Side-chain swaps in a minibinder for a glutaredoxin domain protein

The target was a glutaredoxin domain-containing protein from Betaproteobacteria: MLRLITLLIIAGALQFAWKHYSNNNTEYSTNQISQLASAVKPGEVTMYSTTECVYCSEAKSWLNQNGFAFTECNMTIDQRCQQEFNAYGAVGTPFLIVRGHQMKDGFDSDEFLQALSS

The starting design was a minibinder of 92 residues: SMEEIIRLVKLYLIAFKENTIAQLMIEYLRANKPKQGMYDDRNPDREEQRRRFERRKRMREMMDRMIEMLMRMQDRNFKMMILIIRELLRRA

Predicted starting complex, target first:
């Protein structure tokens, strides 16, 4: 009887630990995001955009809401931005470079935060 | 009685199994959450790109709601499992 109850407790505790380990590795807290934002130096985050890019507007809104500094290189108004975009081999906007990491598939907040955390 | 103890153990193991399946589903959903996407300059159909973006956004939101539901179910199961252990200990 007591051996069975002890095994059930151990199994349940291990399952609970698994749940908590998994969850703690997948979410950034407000404090962690604020710390990452304060650590961003000028020039570490660049966004290549166009005036007509709706997805760029959503990415900029997220960055501004969370206090992340970034340089916007608008290809509609600056031909140098277009040349740099082409030189990277990028095919769409927004295209972000985060401490050298190229976000080639558009903006993703998890990918952005991971690039700053490494 | 022995029948009541067997029933309690079976209920514990069903909850344990449900929690395991839920955790695997949560991890699968997190690993397969679609990225937001981008505007492709080579595809001029802006309405197609907008629809694709919105479908991805809705999919991400649905997956987040599914994860939350599974986590709430796990929490209820853990509470029940604790009560079962307390009752088994009282009978021991």
């Amino acid at each position: 009887m007591l051996r069975l109850i002890t095994l059930l407790i151990i199994a349940g505790a291990l399952q609970f630990a698994w749940k908590h380990y998994s969850n703690n590795n997948t979410e950034y807290s407000t404090n962690q995001i604020s710390q990452l934002a304060s650590a961003v130096k000028p020039g570490e985050v660049t966004m290549y955009s166009t005036t007509e890019c709706v997805y760029c507007s959503e990415a900029k809104s997220w960055l501004n809401q969370n206090g992340f500094a970034f340089t916007e290189c608008n290809m509609t108004i600056d031909q140098r931005c277009q040349q740099e975009f082409n030189a990277y081999g990028a095919v769409g906007t927004p295209f972000l470079i985060v401490r050298g990491h190229q976000m080639k598939d558009g903006f993703d907040s998890d990918e952005f935060l991971q690039a700053l955390s490494s | 009685s022995m029948e009541e103890i067997i029933r309690l153990v079976k209920l514990y193991l069903i909850a344990f199994k449900e929690n395991t399946i839920a955790q695997l589903m949560i991890e699968y959903l997190r690993a397969n959450k679609p990225k937001q996407g981008m505007y492709d300059d080579r595809n001029p159909d802006r309405e197609e790109q907008r629809r694709r973006f919105e479908r991805r956004k809705r999919m991400r939101e649905m997956m987040d709601r599914m994860i939350e539901m599974l986590m709430r179910m796990q929490d209820r199961n853990f509470k029940m499992m604790i009560l079962i252990i307390r009752e088994l200990l009282r009978r021991a």

The site had two parts. The binder's two helices lay along the target's N-terminal helix, which presented the hydrophobic Ile5, Leu8 and Ile9, followed by a more mixed surface around Gln15, Trp18 and Lys19. The binder's connecting loop and the beginning of its second helix met another patch, around target Tyr55, Glu58 and the loop from Val91 to Thr93. All structures and binding effects described here were inferred by computation, not observed in experiments.

The first step applied p.Arg50Ile to the second helix of the starting design, and predicted binding was improved. The arginine had only grazed target Val54 and Tyr55, and the isoleucine made no lasting contact. Nearby, binder Phe53 gained contact with target Val54, while binder Lys35 lost a salt bridge to target Glu111. Removing the long arginine may have let the phenylalanine settle more closely. This variant became the working design, the best so far and the basis for further swaps and comparisons.

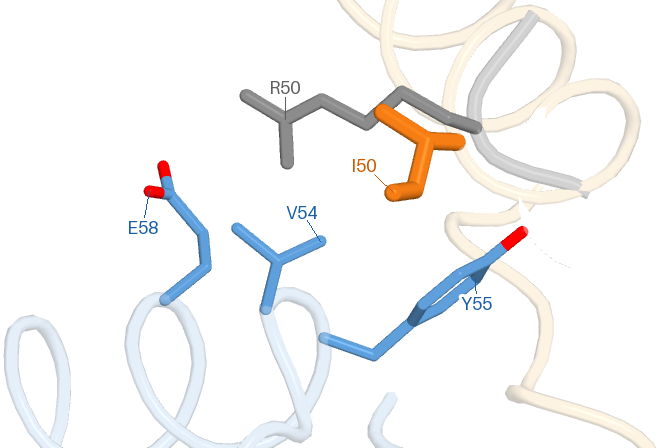
The swap p.Arg50Ile, with the old side chain in gray, the new one in orange, and target Val54, Tyr55 and Glu58 in blue. The close-ups each come from a single predicted structure, whose polar contacts are dashed; some don't hold up in repeat predictions, and the text doesn't count them.

Next came p.Gln36Met in the loop and p.Met71Lys in the second helix, and computed binding went up. Binder position 36 gave up a hydrogen bond to the backbone of target Tyr55, leaving only glancing contacts. Binder Lys71 formed a salt bridge with target Glu27, where methionine had hardly reached the target. The charge pair was a plausible source of the gain, although neither swap was tested alone. Both were kept.

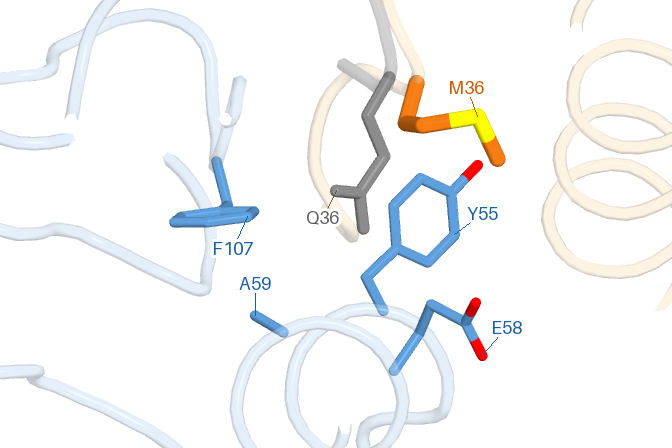
The swap p.Gln36Met beside target Tyr55, Glu58, Ala59 and Phe107.

The loop swap p.Asp41Leu was predicted to be advantageous. Aspartate had merely brushed target Thr50, whereas leucine rested against target Phe85 and made a backbone-to-backbone hydrogen bond with target Val91. Binder Arg42 also regained a contact with that valine, lost in the previous step. This nonpolar patch probably suited leucine better than a carboxylate, which is costly to take out of water. The swap joined the working design.

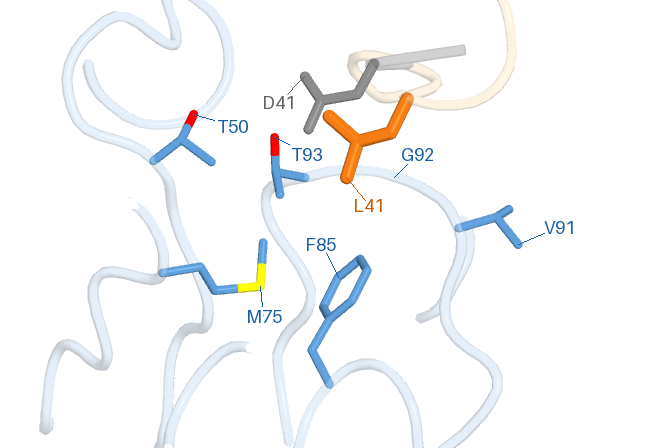
The swap p.Asp41Leu among target residues including Thr50, Phe85 and Val91.

With p.Ile85Arg and p.Leu88Val, near the end of the second helix, predicted binding was reduced. Binder Ile85 had touched target Leu8 and Ile9, but arginine held only Ile9. Binder Val88 still met target Ile5, and new contacts between the first helix and target Leu8 did not rescue the pair. A charge on this hydrophobic surface may have been the problem, though the shorter valine could have contributed. Neither swap was kept.

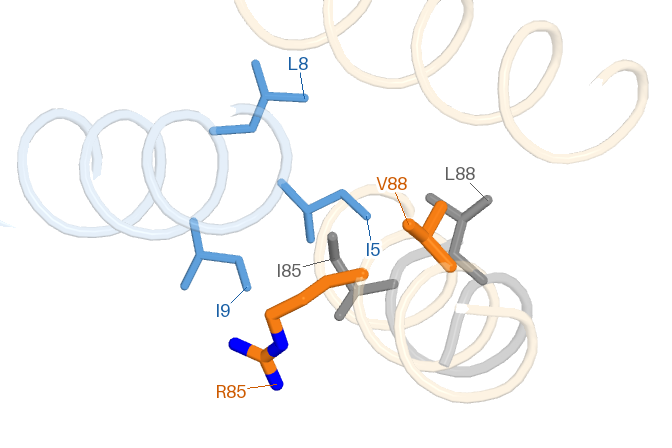
The swaps p.Ile85Arg and p.Leu88Val opposite target Ile5, Leu8 and Ile9.

Combining p.Ile5Leu in the first helix with p.Phe53Trp in the second sent computed binding down. Binder position 5 still touched target Met1. Tryptophan retained the phenylalanine's contacts with target Tyr55 and Glu58 but lost Val54, and binder Lys57 came away from target Glu58. The larger ring may have fitted this spot poorly, though its effect was not isolated. The pair was set aside.

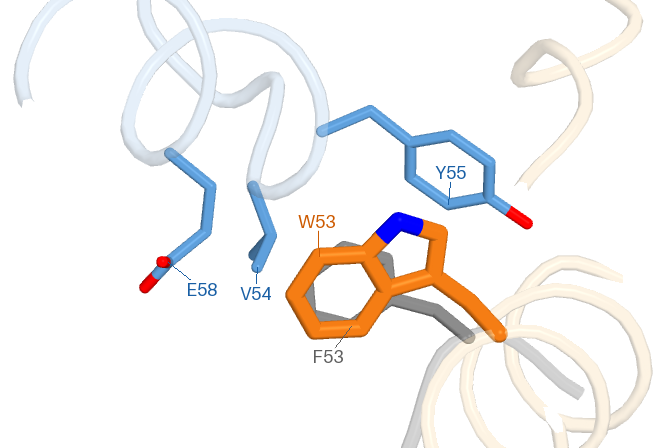
The swap p.Phe53Trp with target Val54, Tyr55 and Glu58.

Near the binder's C terminus, p.Arg91Leu left predicted binding essentially unchanged. Arginine had only skimmed target Met1, and leucine found no stable partner, so there was apparently little to lose. Swaps with neutral outcomes, like this one, were not carried forward.

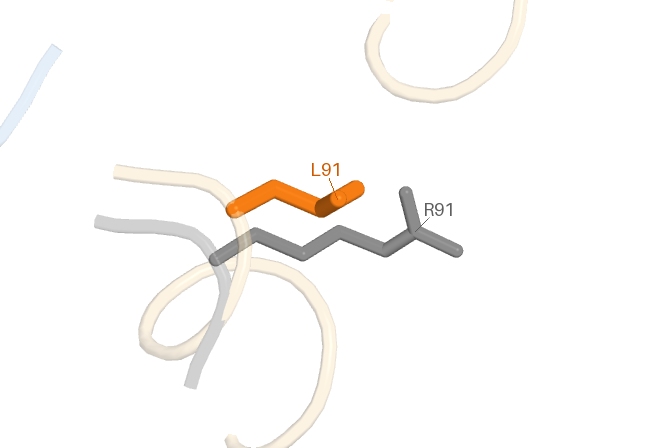
The swap p.Arg91Leu, with no target residue near enough to be drawn.

A step pairing p.Ile5Asn with the loop swap p.Arg42Thr was predicted to be tolerated. Asparagine stayed against target Met1 and threonine against target Val91, as their predecessors had, while binder Met36 picked up target Glu58. Neither retained contact seemed to demand a particular side chain.

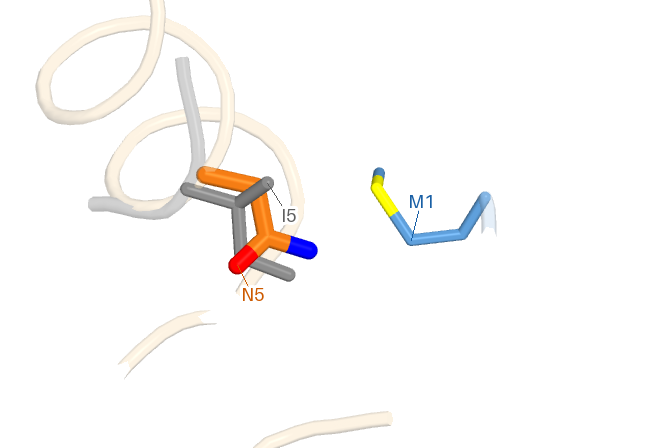
The swap p.Ile5Asn next to target Met1.

When p.Leu24Lys in the first helix was combined with p.Tyr39Gln in the loop, computed binding went down sharply. Binder Leu24 had leaned on target Trp18, and lysine made no steady contact. Binder Gln39 preserved both the contact with target Tyr55 and the backbone hydrogen bond to target Thr93. However, the whole binder shifted, and its Ile5 and Tyr12 lost hold of target Met1 and Leu8, respectively. Losing the leucine's hydrophobic surface, the tyrosine's ring or both may have unsettled the pose. The working design stayed as it was.

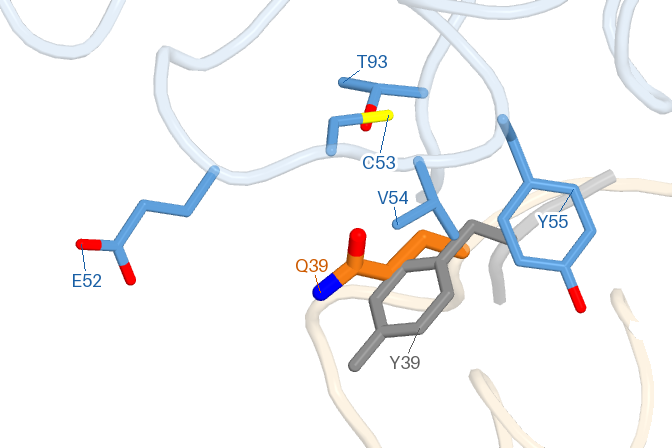
The swap p.Tyr39Gln near target Glu52, Cys53, Val54, Tyr55 and Thr93.

Predicted binding was about the same after p.Phe78Ile in the second helix. Isoleucine still lay against target Phe16 and Lys19 but no longer reached target Gln15, which also lost its hydrogen bond with binder Asn19. A smaller hydrophobic side chain appeared sufficient here.

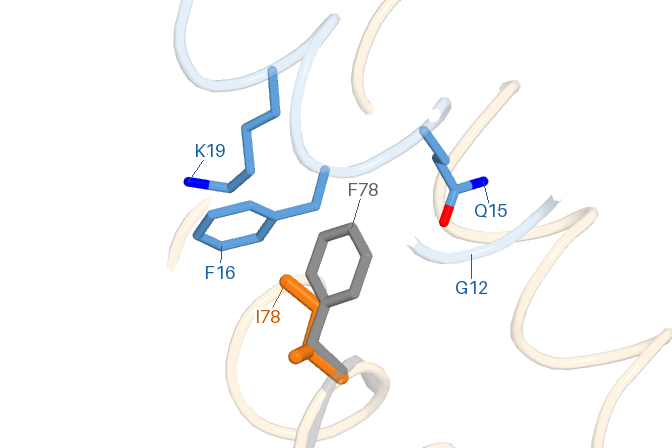
The swap p.Phe78Ile facing target Gly12, Gln15, Phe16 and Lys19.

In the first helix, p.Thr20Phe and p.Glu27Gln together left computed binding level. Binder position 20 stayed on target Trp18 but lost its hydrogen bond to target Gln15. Binder position 27 let go of that tryptophan while keeping its bond to target Ser22. Binder Gln23 gained a hydrogen bond to target Asn23, and binder Arg30 lost one to target Ser22. This polar network seemed able to rearrange at little net cost.

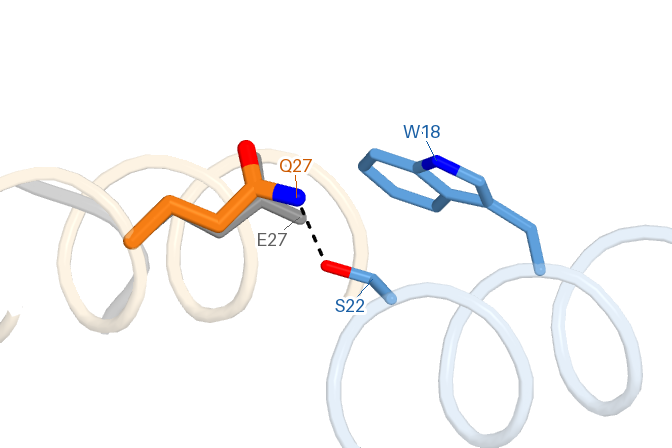
The swap p.Glu27Gln alongside target Trp18 and Ser22.

The single swap p.Phe53Ala was predicted to be severely damaging. The phenyl ring had spanned target Val54, Tyr55 and Glu58, while alanine's methyl group reached only Tyr55. Gains elsewhere, including a salt bridge from binder Arg46 to target Glu52, did not compensate. The ring's broad coverage was probably a major support of the interface, and phenylalanine stayed.

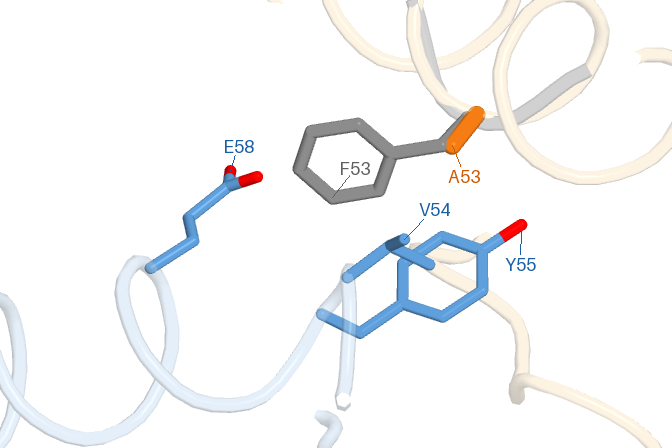
The swap p.Phe53Ala with target Val54, Tyr55 and Glu58.

Further along that helix, p.Ile85Met was predicted to be tolerated. Methionine maintained the contacts with target Leu8 and Ile9 and extended to target Ile5, though the extra reach brought no clear benefit. Taken with the earlier arginine variant, this suggested that hydrophobic character mattered more here than exact shape.

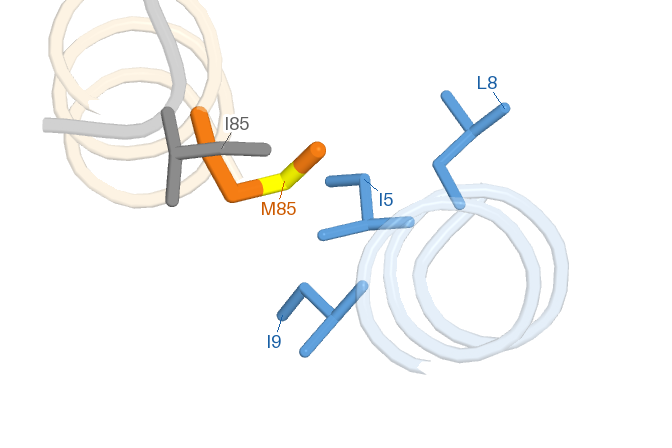
The swap p.Ile85Met opposite target Ile5, Leu8 and Ile9.

With p.Phe53Leu, predicted binding was greatly reduced. Like alanine, leucine touched target Tyr55 but missed Val54 and Glu58. The target tyrosine also lost its packing with binder Tyr39 and its hydrogen bond to the backbone of binder Gln49. Hydrophobicity alone thus seemed insufficient, perhaps because a branched side chain could not fill the space of a flat ring. The swap was dropped.

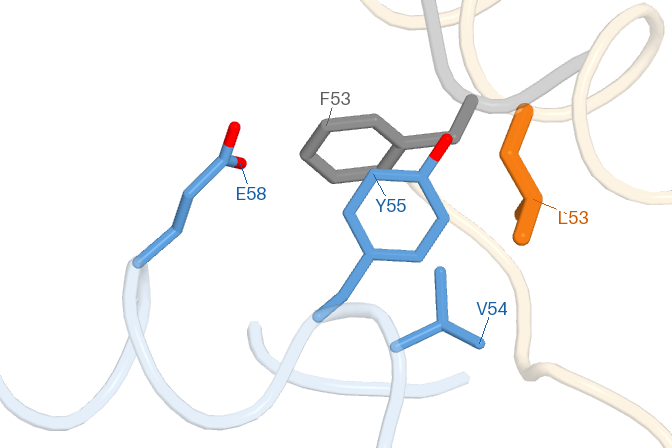
The swap p.Phe53Leu with target Val54, Tyr55 and Glu58.

At the binder's C-terminal residue, p.Ala92Tyr made no real difference to computed binding. Alanine had been at the fringe of target Met1, Leu2 and Ile5, and tyrosine settled against the first two. Contact between chain ends, which are often mobile, may have been worth little.

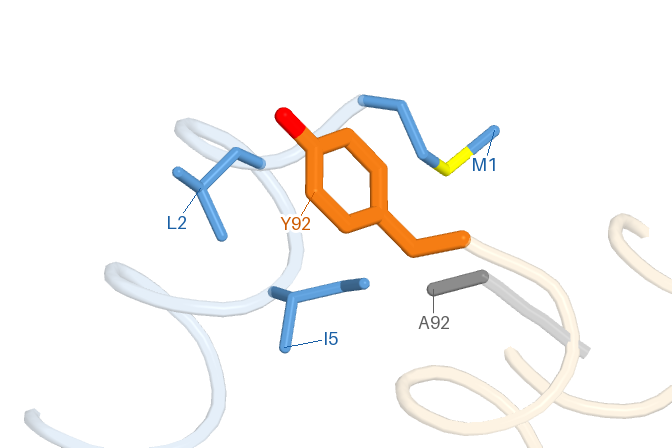
The swap p.Ala92Tyr near target Met1, Leu2 and Ile5.

The adjacent swaps p.Arg52Glu and p.Phe53Tyr were predicted to be damaging. Binder Arg52 had lightly touched target Tyr55, and glutamate made no persistent contact. Binder Tyr53 still covered target Val54, Tyr55 and Glu58, yet binder Lys57 lost its packing against that glutamate, as it had in the tryptophan variant. The added hydroxyl or the charge reversal near an acidic target residue could have been responsible, and the contacts did not settle which. Neither was adopted.

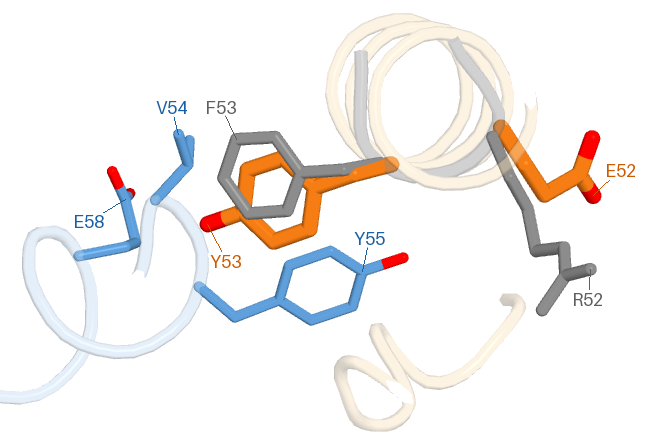
The swaps p.Phe53Tyr and p.Arg52Glu with target Val54, Tyr55 and Glu58.

Back in the first helix, p.Ile5Lys left predicted binding unchanged. Lysine lay against target Met1 as isoleucine had, and binder Val9 gained contact with target Leu4. At this edge of the interface, the charged tip could presumably remain in water.

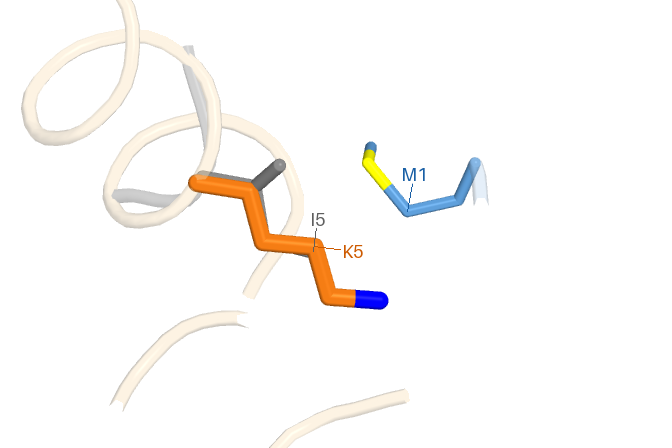
The swap p.Ile5Lys next to target Met1.

The loop swaps p.Met38Arg and p.Arg42Met were predicted to be tolerated together. Binder Arg38 kept the methionine's contacts with target Gly92 and Asp105, adding a salt bridge to that aspartate and a hydrogen bond to the backbone of target Lys104. Meanwhile, binder position 42 loosened its hold on target Val91. The effects may have cancelled, or the new polar bonds may have only repaid the cost of displacing water.

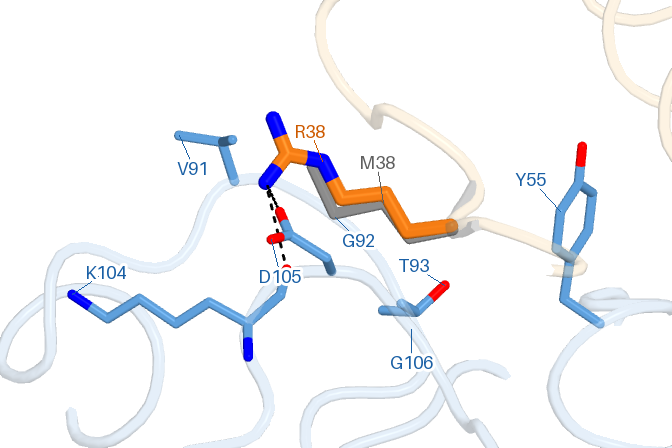
The swap p.Met38Arg among target residues including Gly92, Lys104 and Asp105.

After p.Tyr12Trp in the first helix, computed binding held steady. Tryptophan remained against target Leu8 but lacked the tyrosine's hydrogen bond to that residue's backbone. Either the bond contributed little or the larger ring made up for it.

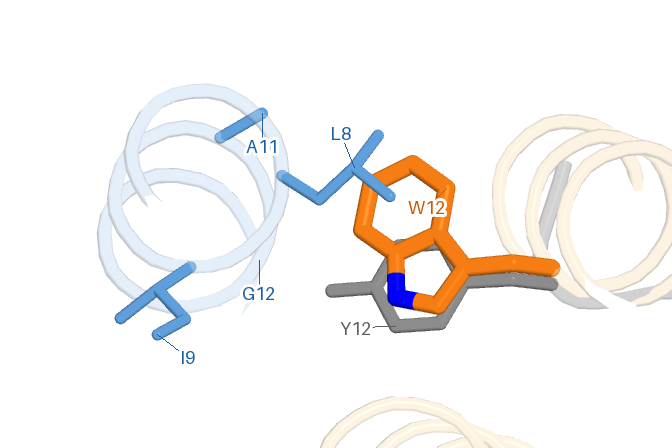
The swap p.Tyr12Trp beside target Leu8, Ile9, Ala11 and Gly12.

The best design overall carried p.Gln36Met, p.Asp41Leu, p.Arg50Ile and p.Met71Lys. Its predicted binding was greatly improved over the start, and its interface was modelled with confidence.

Its sequence was: SMEEIIRLVKLYLIAFKENTIAQLMIEYLRANKPKMGMYDLRNPDREEQIRRFERRKRMREMMDRMIEMLKRMQDRNFKMMILIIRELLRRA

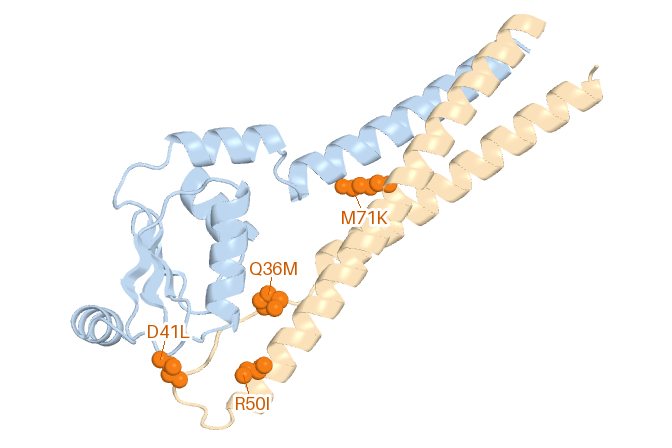
The whole final complex, with the target in pale blue, the binder in pale orange and the side chains that differ from the start as orange spheres.

For this target, the predictions most clearly favored phenylalanine at binder position 53, lying across target Val54, Tyr55 and Glu58. Alanine and leucine were very costly there, and variants with tryptophan or tyrosine also fell short, although each carried a second swap. The predictions preferred isoleucine to arginine at nearby position 50, and leucine to aspartate at position 41, facing target Phe85 and Val91. They also favored binder Met36 and Lys71 as a pair, with the lysine's charge matched to target Glu27.

Along the target's N-terminal helix, the models supported hydrophobic coverage with some freedom of shape: tyrosine or tryptophan at binder position 12, phenylalanine or isoleucine at 78, and isoleucine or methionine at 85. The binder's ends accepted varied chemistry, and extra contacts did not reliably help. Besides replacing binder Phe53, the changes to avoid were arginine at 85 combined with valine at 88 and, especially, lysine at 24 combined with glutamine at 39. Overall, the predictions favored keeping nonpolar side chains against the target's central hydrophobic surfaces and backing them with a well-placed charge pair.